# Nanobody design review: small ribosomal subunit protein bS16c

The target is the eukaryotic small ribosomal subunit protein bS16c.

Target sequence: MLKLRLKRCGRKKQPFYKIVVMNANSRRDGFAIEELGFYNPLNKTFKINKGRTIYRLKQGVQPTATLIDLLKKVNILTTPNIK

Starting nanobody, numbered sequentially along the chain: QVQLVETGGGLVQPGGSLKLSCAASGSVSNMVFMGWYRQAPGKQRELVATMWRDYVIPSEDSVKGRFTISRDNAKNTVYLQMNSLKPEDTAVYYCNANVGYRSSYDYWGQGTQVTVSS

Here is the predicted structure of the unmutated complex.
């Protein structure tokens, strides 16, 4: 089962995250099947390939709750108004 | 098989508004994505907005704040409210839906022309 998740990178005390597709059975140090972007929490910058992300979501790749929370924070996912 | 029918396109002056509708029929259970793409002459098709689960995935900032996607699940219909239209919004607007996570089938409507011109 494939997951969309954050993979921590960068230096100690300077976290940097890649947004990746990985096998759910892989350990945290496992191989990323695809890199879709990045997030730098120190300066709040991000980049994501929306087309590839939508493609992976259409294939049934499941984002982790942590990634969903990030995508909402950075306005890549928004909640629609009710009605 | 899913059929998608777009309506609401047309000619409008700059600053005007249009509301596009896309109704889905056929085997519509488990539609996970419904949304809008557009294609201007000589350009590649690009995402305008789509809904995934209960979330909206909007396009780049060029339409930010001007276009609003919404959905009526009882009618299997997705809407695109387009405000403050500009000539660069001129394109064919396509409805897109995907049914079932594991199948990954994309369905496309015939497209509806939107022309913004003074």
């Amino acid at each position: 089962m494939l997951k969309l998740r954050l993979k921590r990178c960068g230096r100690k005390k300077q976290p940097f995250y890649k947004i990746v597709v990985m096998n759910a059975n892989s350990r945290r140090d496992g191989f990323a099947i695809e890199e879709l972007g990045f997030y730098n929490p120190l300066n709040k910058t991000f980049k994501i390939n929306k087309g590839r992300t939508i493609y992976r979501l259409k294939q049934g790749v499941q984002p982790t709750a942590t990634l969903i929370d990030l995508l909402k924070k950075v306005n890549i996912l928004t909640t629609p108004n009710i009605k | 098989q899913v059929q998608l029918v777009e309506t609401g396109g047309g000619l409008v002056q700059p600053g005007g508004s249009l509301k596009l509708s896309c109704a889905a029929s056929g085997s519509v259970s488990n539609m996970v994505f419904m949304g809008w793409y557009r294609q201007a002459p000589g350009k590649q098709r690009e995402l305008v907005a789509t809904m995934w689960r209960d979330y909206v995935i909007p396009s780049e900032d060029s339409v930010k704040g001007r276009f609003t996607i919404s959905r009526d699940n009882a009618k299997n219909t997705v809407y695109l409210q387009m405000n403050s239209l500009k000539p660069e919004d001129t394109a064919v607007y396509y409805c897109n839906a995907n049914v079932g996570y594991r199948s990954s089938y994309d369905y496309w409507g015939q497209g509806t022309q939107v022309t913004v011109s003074s």

All structures here are computer-generated, and the effects on binding are predicted from them rather than measured.

## The target helix at I54 and L57

F to V at position 33 in the binder's CDR1: likely a poorer binder than the starting design. F33 rests against target I54, L57 and K58, while the smaller valine reaches only K58. Uncovering the helix's hydrophobic face is a plausible cause.

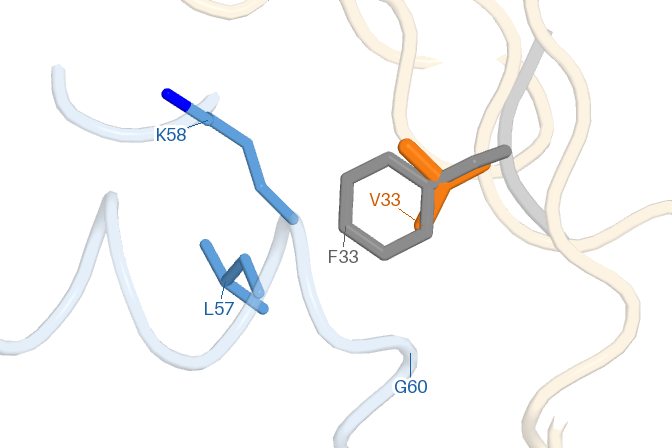
F to V at position 33 near target L57, K58 and G60, with the old binder overlaid on the new pose (old side chain gray, new orange, target blue). Dashes in these pictures mark polar contacts in a single prediction; the discussion ignores those that don't recur across predictions.

Checked in silico, I to F at position 57 in CDR2 looks like an upgrade. Isoleucine touches target I54 and L77; phenylalanine keeps both and adds K50, L57 and I76, probably filling this mostly hydrophobic patch more fully. F57 is carried forward.

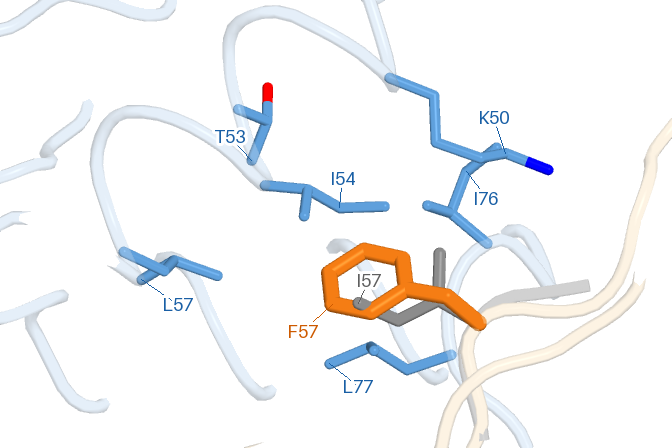
I to F at position 57, with target K50, I54, L57, I76 and L77.

## CDR2 and the target's C-terminal loop

The candidate with Y to W at position 55 is predicted to bind far less tightly than the best design so far. Y55 lies against target I68, K72 and L77. Tryptophan gives up I68 for T78 and T79, suggesting that the larger ring sits less well despite its new contacts.

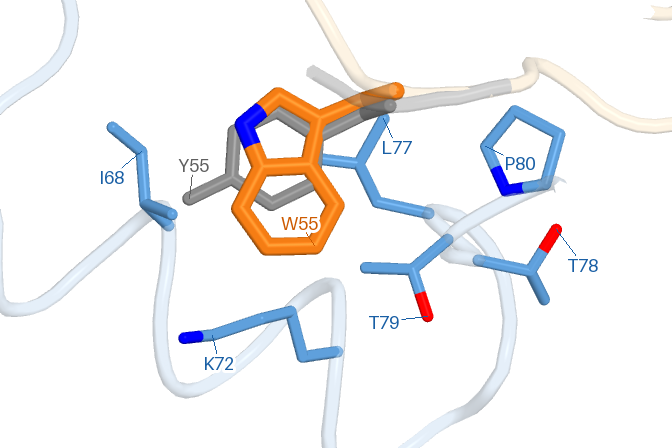
Y to W at position 55, with target I68, K72, L77, T78 and T79.

Given Y to G at position 55 and P to Y at position 58, the binder will likely bind far worse. The model cannot place this candidate reliably, so its contacts are unknown. Glycine removes the ring that met target I68, K72 and L77, but either substitution could be responsible.

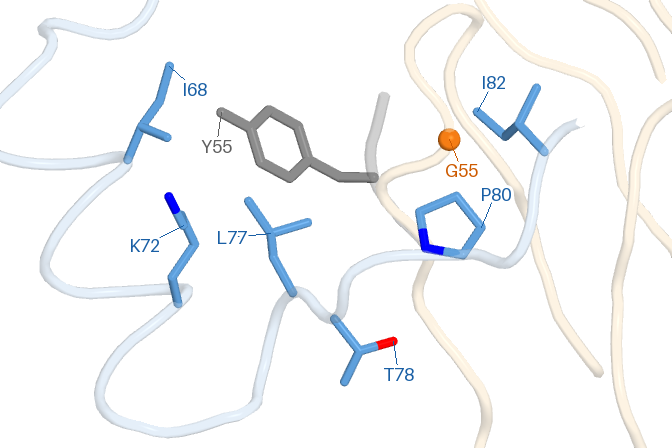
Y to G at position 55, overlaid on the earlier design's pose, with target I68, K72 and L77.

V to F at position 56: likely a poorer binder than the best design so far. The backbone hydrogen bond with target T78 survives, but contact with target P80 goes. Compact valine seems to fit beside that proline better than an aromatic ring does.

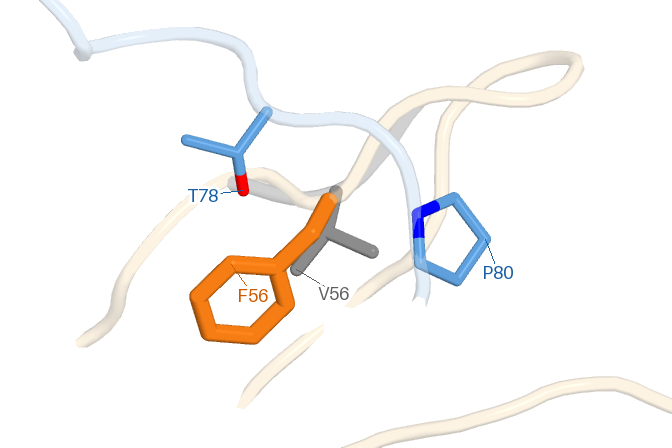
V to F at position 56, with target T78 and P80.

In silico, P to D at position 58 with V to P at position 99 looks like an upgrade. D58 keeps the backbone hydrogen bond to target K50 and adds a salt bridge to it. It also touches target I76 and pairs with its backbone, plausibly through the amide hydrogen that proline lacks. Position 99, in CDR3, has no steady target contact before or after, but could affect loop shape. Both substitutions are carried forward.

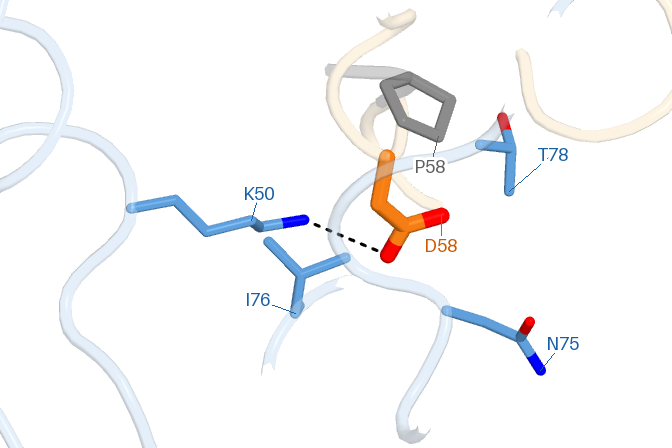
P to D at position 58, with target K50, I76 and T78.

The candidate with F to K at position 57 is expected to bind far less tightly. It has no dependable modelled pose. F57 sits among target I54, L57, I76 and L77, where burying a charge is probably costly.

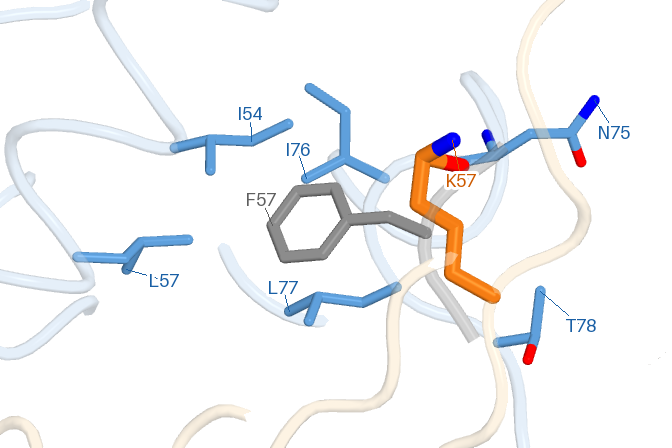
F to K at position 57, with target I54, L57, I76 and L77.

With Y to Q at position 55 and D to Q at position 58, the binder will likely bind far worse. Its placement is uncertain. The glutamines remove both the ring against target K72 and L77 and the charge facing target K50, and this candidate alone cannot separate those losses.

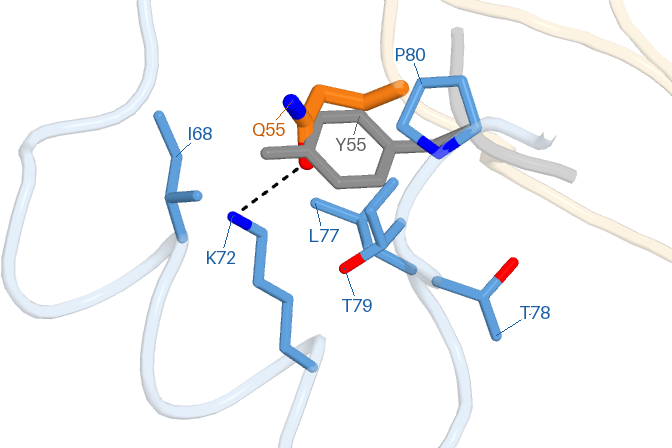
Y to Q at position 55, with target I68, K72 and L77.

## Around target K58 and K50

V to K at position 56, N to F at position 96 and G to N at position 100: likely a far poorer binder. K56 keeps the backbone pairing with target T78 but leaves P80. In CDR3, F96 only grazes target K58, which N96 hydrogen-bonded, and binder N98 loses that lysine too. N100 drops glycine's faint contacts. The damage may come from either loop.

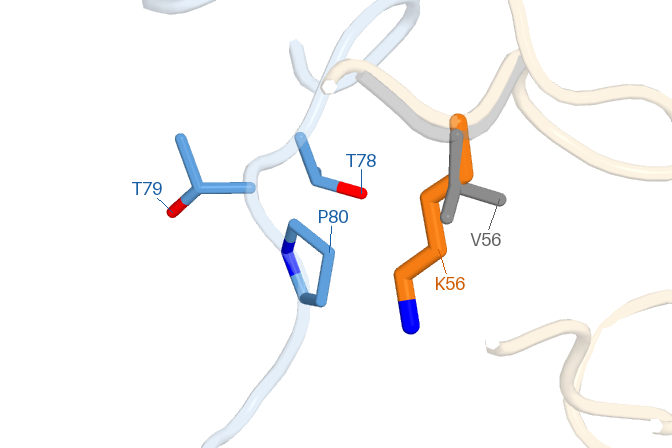
V to K at position 56, with target T78, T79 and P80.

Modelled together, F to Y at position 33, D to Y at position 58 and R to Q at position 102 look like a large downgrade. Y33 loses target L57, Y58 forfeits the K50 salt bridge and I76 backbone bond, and Q102 merely brushes target Q59. The losses at 33 and 58 are plausible causes, though neither is isolated.

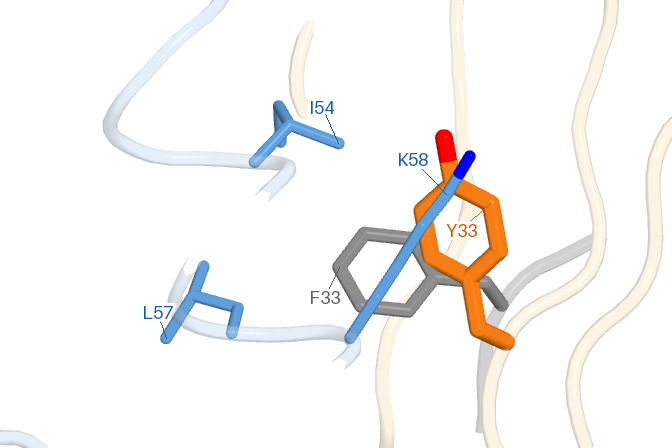
F to Y at position 33, with target I54, L57 and K58.

The candidate with only D to Q at position 58 is predicted to bind about as tightly as the best design so far. Glutamine loses the bonds to target K50 but keeps the I76 backbone pairing, while binder L47 and Y55 pick up target I54 and I68, respectively. The salt bridge appears dispensable here, which points to position 55 in the earlier double-glutamine candidate. D58 stays.

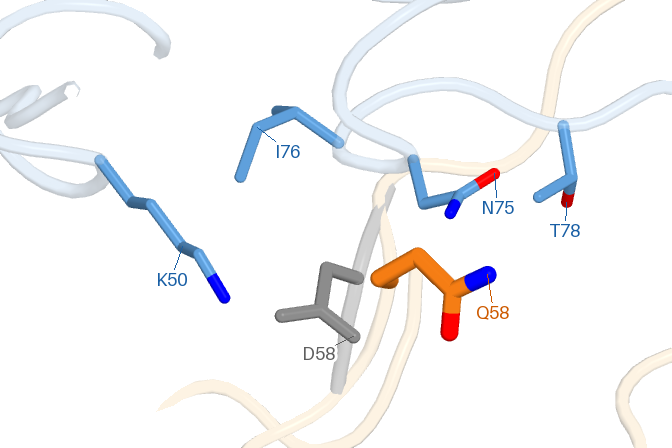
D to Q at position 58, with target K50, I76 and T78.

## The hydrophobic patch and the Q59 edge

Given F to I at position 57 and D to P at position 58, the binder will likely bind about the same, and the pair is not kept. I57 loses target L57 and I76, and P58 loses the salt bridge and backbone pairing. Binder R102 gains a backbone bond with target Q59, which may compensate. This candidate differs from the start only by P99, hinting that this proline helps indirectly.

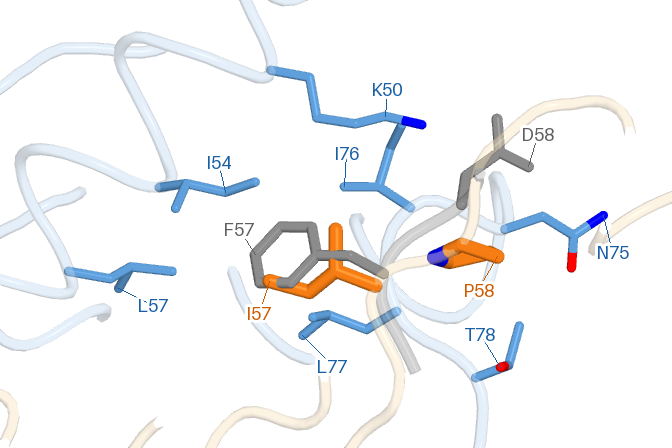
F to I at position 57 and D to P at position 58, with target K50, I54, L57, I76 and L77.

V to I at position 28, W to Y at position 52 and F to I at position 57: likely a better binder than the best design so far. Position 28 remains without steady contact. Y52 keeps target L57 and P63 but releases I68 and L77, I57 holds I54 and L77, and D58 leaves I76. Meanwhile, the backbones of binder R102 and S103 gain hydrogen bonds to target Q59. Smaller CDR2 side chains may let CDR3 settle closer, but no single substitution can be credited. All three are carried forward.

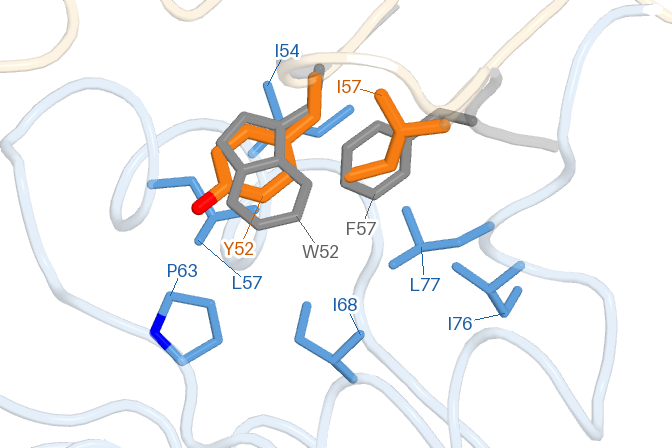
F to I at position 57 and W to Y at position 52, with target I54, L57, P63, I68 and L77.

Checked computationally, M to F at position 31, M to L at position 34 and I to F at position 57 look like a large downgrade. Neither CDR1 position has steady target contact before or after. F57 again adds target K50, L57 and I76, while binder M51 loses P80 and R102 loses its Q59 bond. These mixed changes do not explain so large a drop.

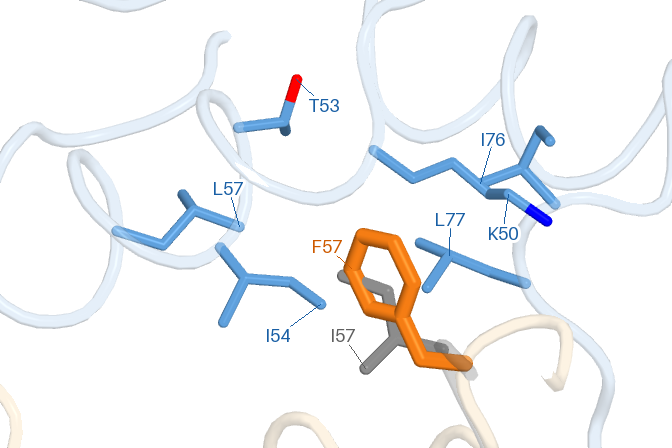
I to F at position 57, with target K50, I54, L57, I76 and L77.

The candidate with Y to T at position 55 and Y to E at position 101 is computed to bind far less tightly. No trustworthy pose emerges. Y55 leans on target K72 and L77, whereas Y101 only skims K58, Q59 and G60. Position 55 is therefore the likelier cause, though the new charge may contribute.

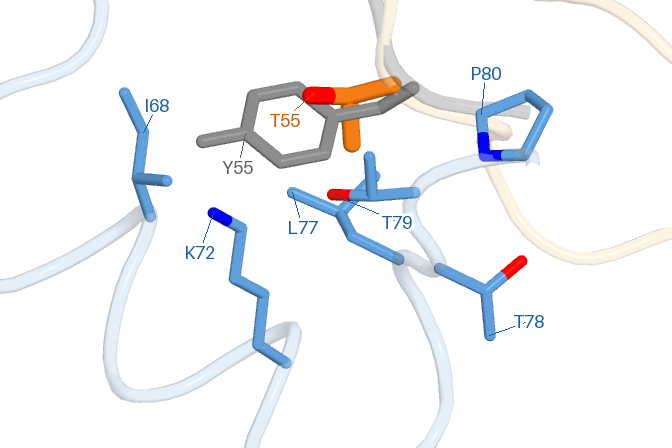
Y to T at position 55, with target I68, K72 and L77.

With F to I at position 33 and S to G at position 103, the binder will likely bind no differently, and neither is kept. G103 loses the bond to target Q59, while binder T50 gains target I54. Unlike valine earlier, I33 still covers target I54, L57 and K58, so hydrophobic reach may matter more than aromaticity.

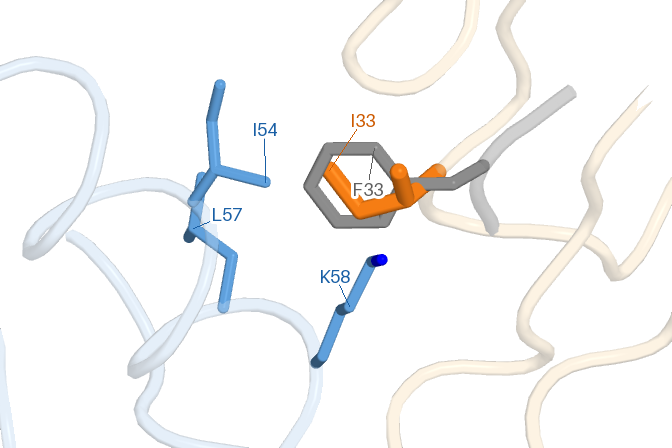
F to I at position 33, with target I54, L57 and K58.

## The CDR2 backbone beside target I76 and T78

D to G at position 58: likely a far poorer binder. Glycine regains the backbone bond with target I76 but loses the K50 salt bridge and the packing against K50 and I54. Since neutral glutamine is tolerated in an earlier design, lost side-chain bulk or added flexibility may matter more than charge.

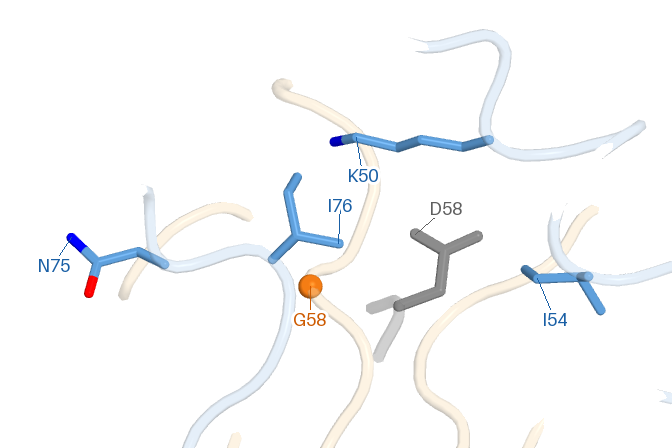
D to G at position 58, with target K50, I54 and I76.

In silico, V to P at position 56, I to F at position 57 and D to Y at position 58 look like a large downgrade. The complex is too uncertain to assign contacts. Proline could disrupt the backbone pairing with target T78, and tyrosine cannot form the K50 salt bridge, but the effects are inseparable.

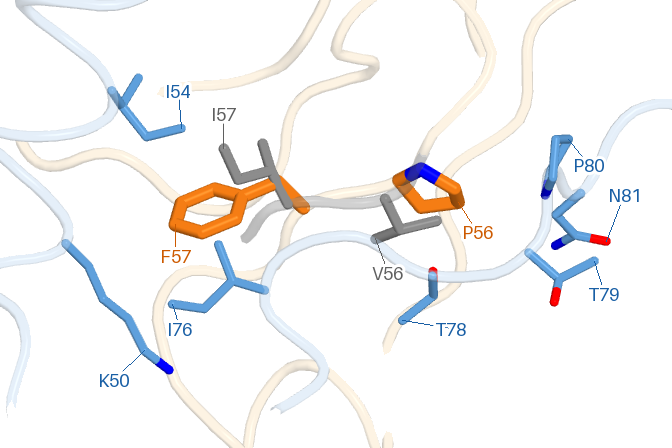
I to F at position 57 and V to P at position 56, with target I54, I76, T78 and P80.

## What the target wants from a binder

The best design overall carries V to I at position 28, W to Y at position 52, P to D at position 58 and V to P at position 99. It is predicted to bind far better than the start, with a confidently modelled interface.

Final sequence: QVQLVETGGGLVQPGGSLKLSCAASGSISNMVFMGWYRQAPGKQRELVATMYRDYVIDSEDSVKGRFTISRDNAKNTVYLQMNSLKPEDTAVYYCNANPGYRSSYDYWGQGTQVTVSS

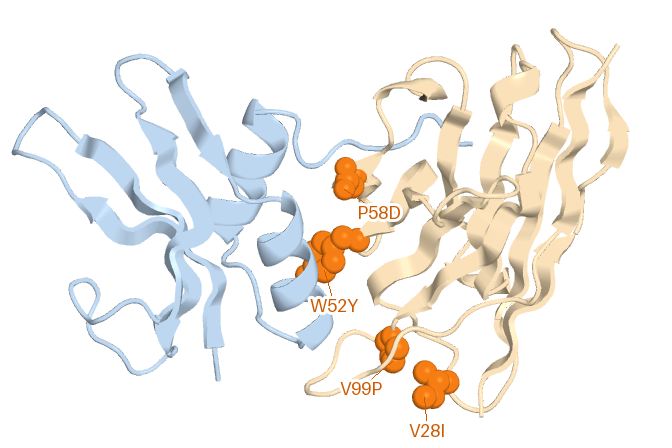
The whole final complex, with the target pale blue, the binder pale orange and side chains that differ from the start as orange spheres.

The predictions favor hydrophobic cover over target I54, L57, P63 and L77. That means F or possibly I at binder position 33, an aromatic at 52, and I or F at 57, depending on the surrounding sequence. They favor Y55 against target K72 and L77, and compact V56 beside P80, its backbone paired with T78.

At the polar edges, they favor D58 near target K50, with Q comparable in the one setting tested. In CDR3, N98, S104 and the acidic D106 engage target K58, while the backbone at 102 and 103 bonds to Q59.

They disfavor valine at 33, tryptophan at 55, phenylalanine at 56, lysine at 57 and glycine at 58. Y55 is best left in place: every candidate that replaces it, alone or in combination, is predicted to bind far worse.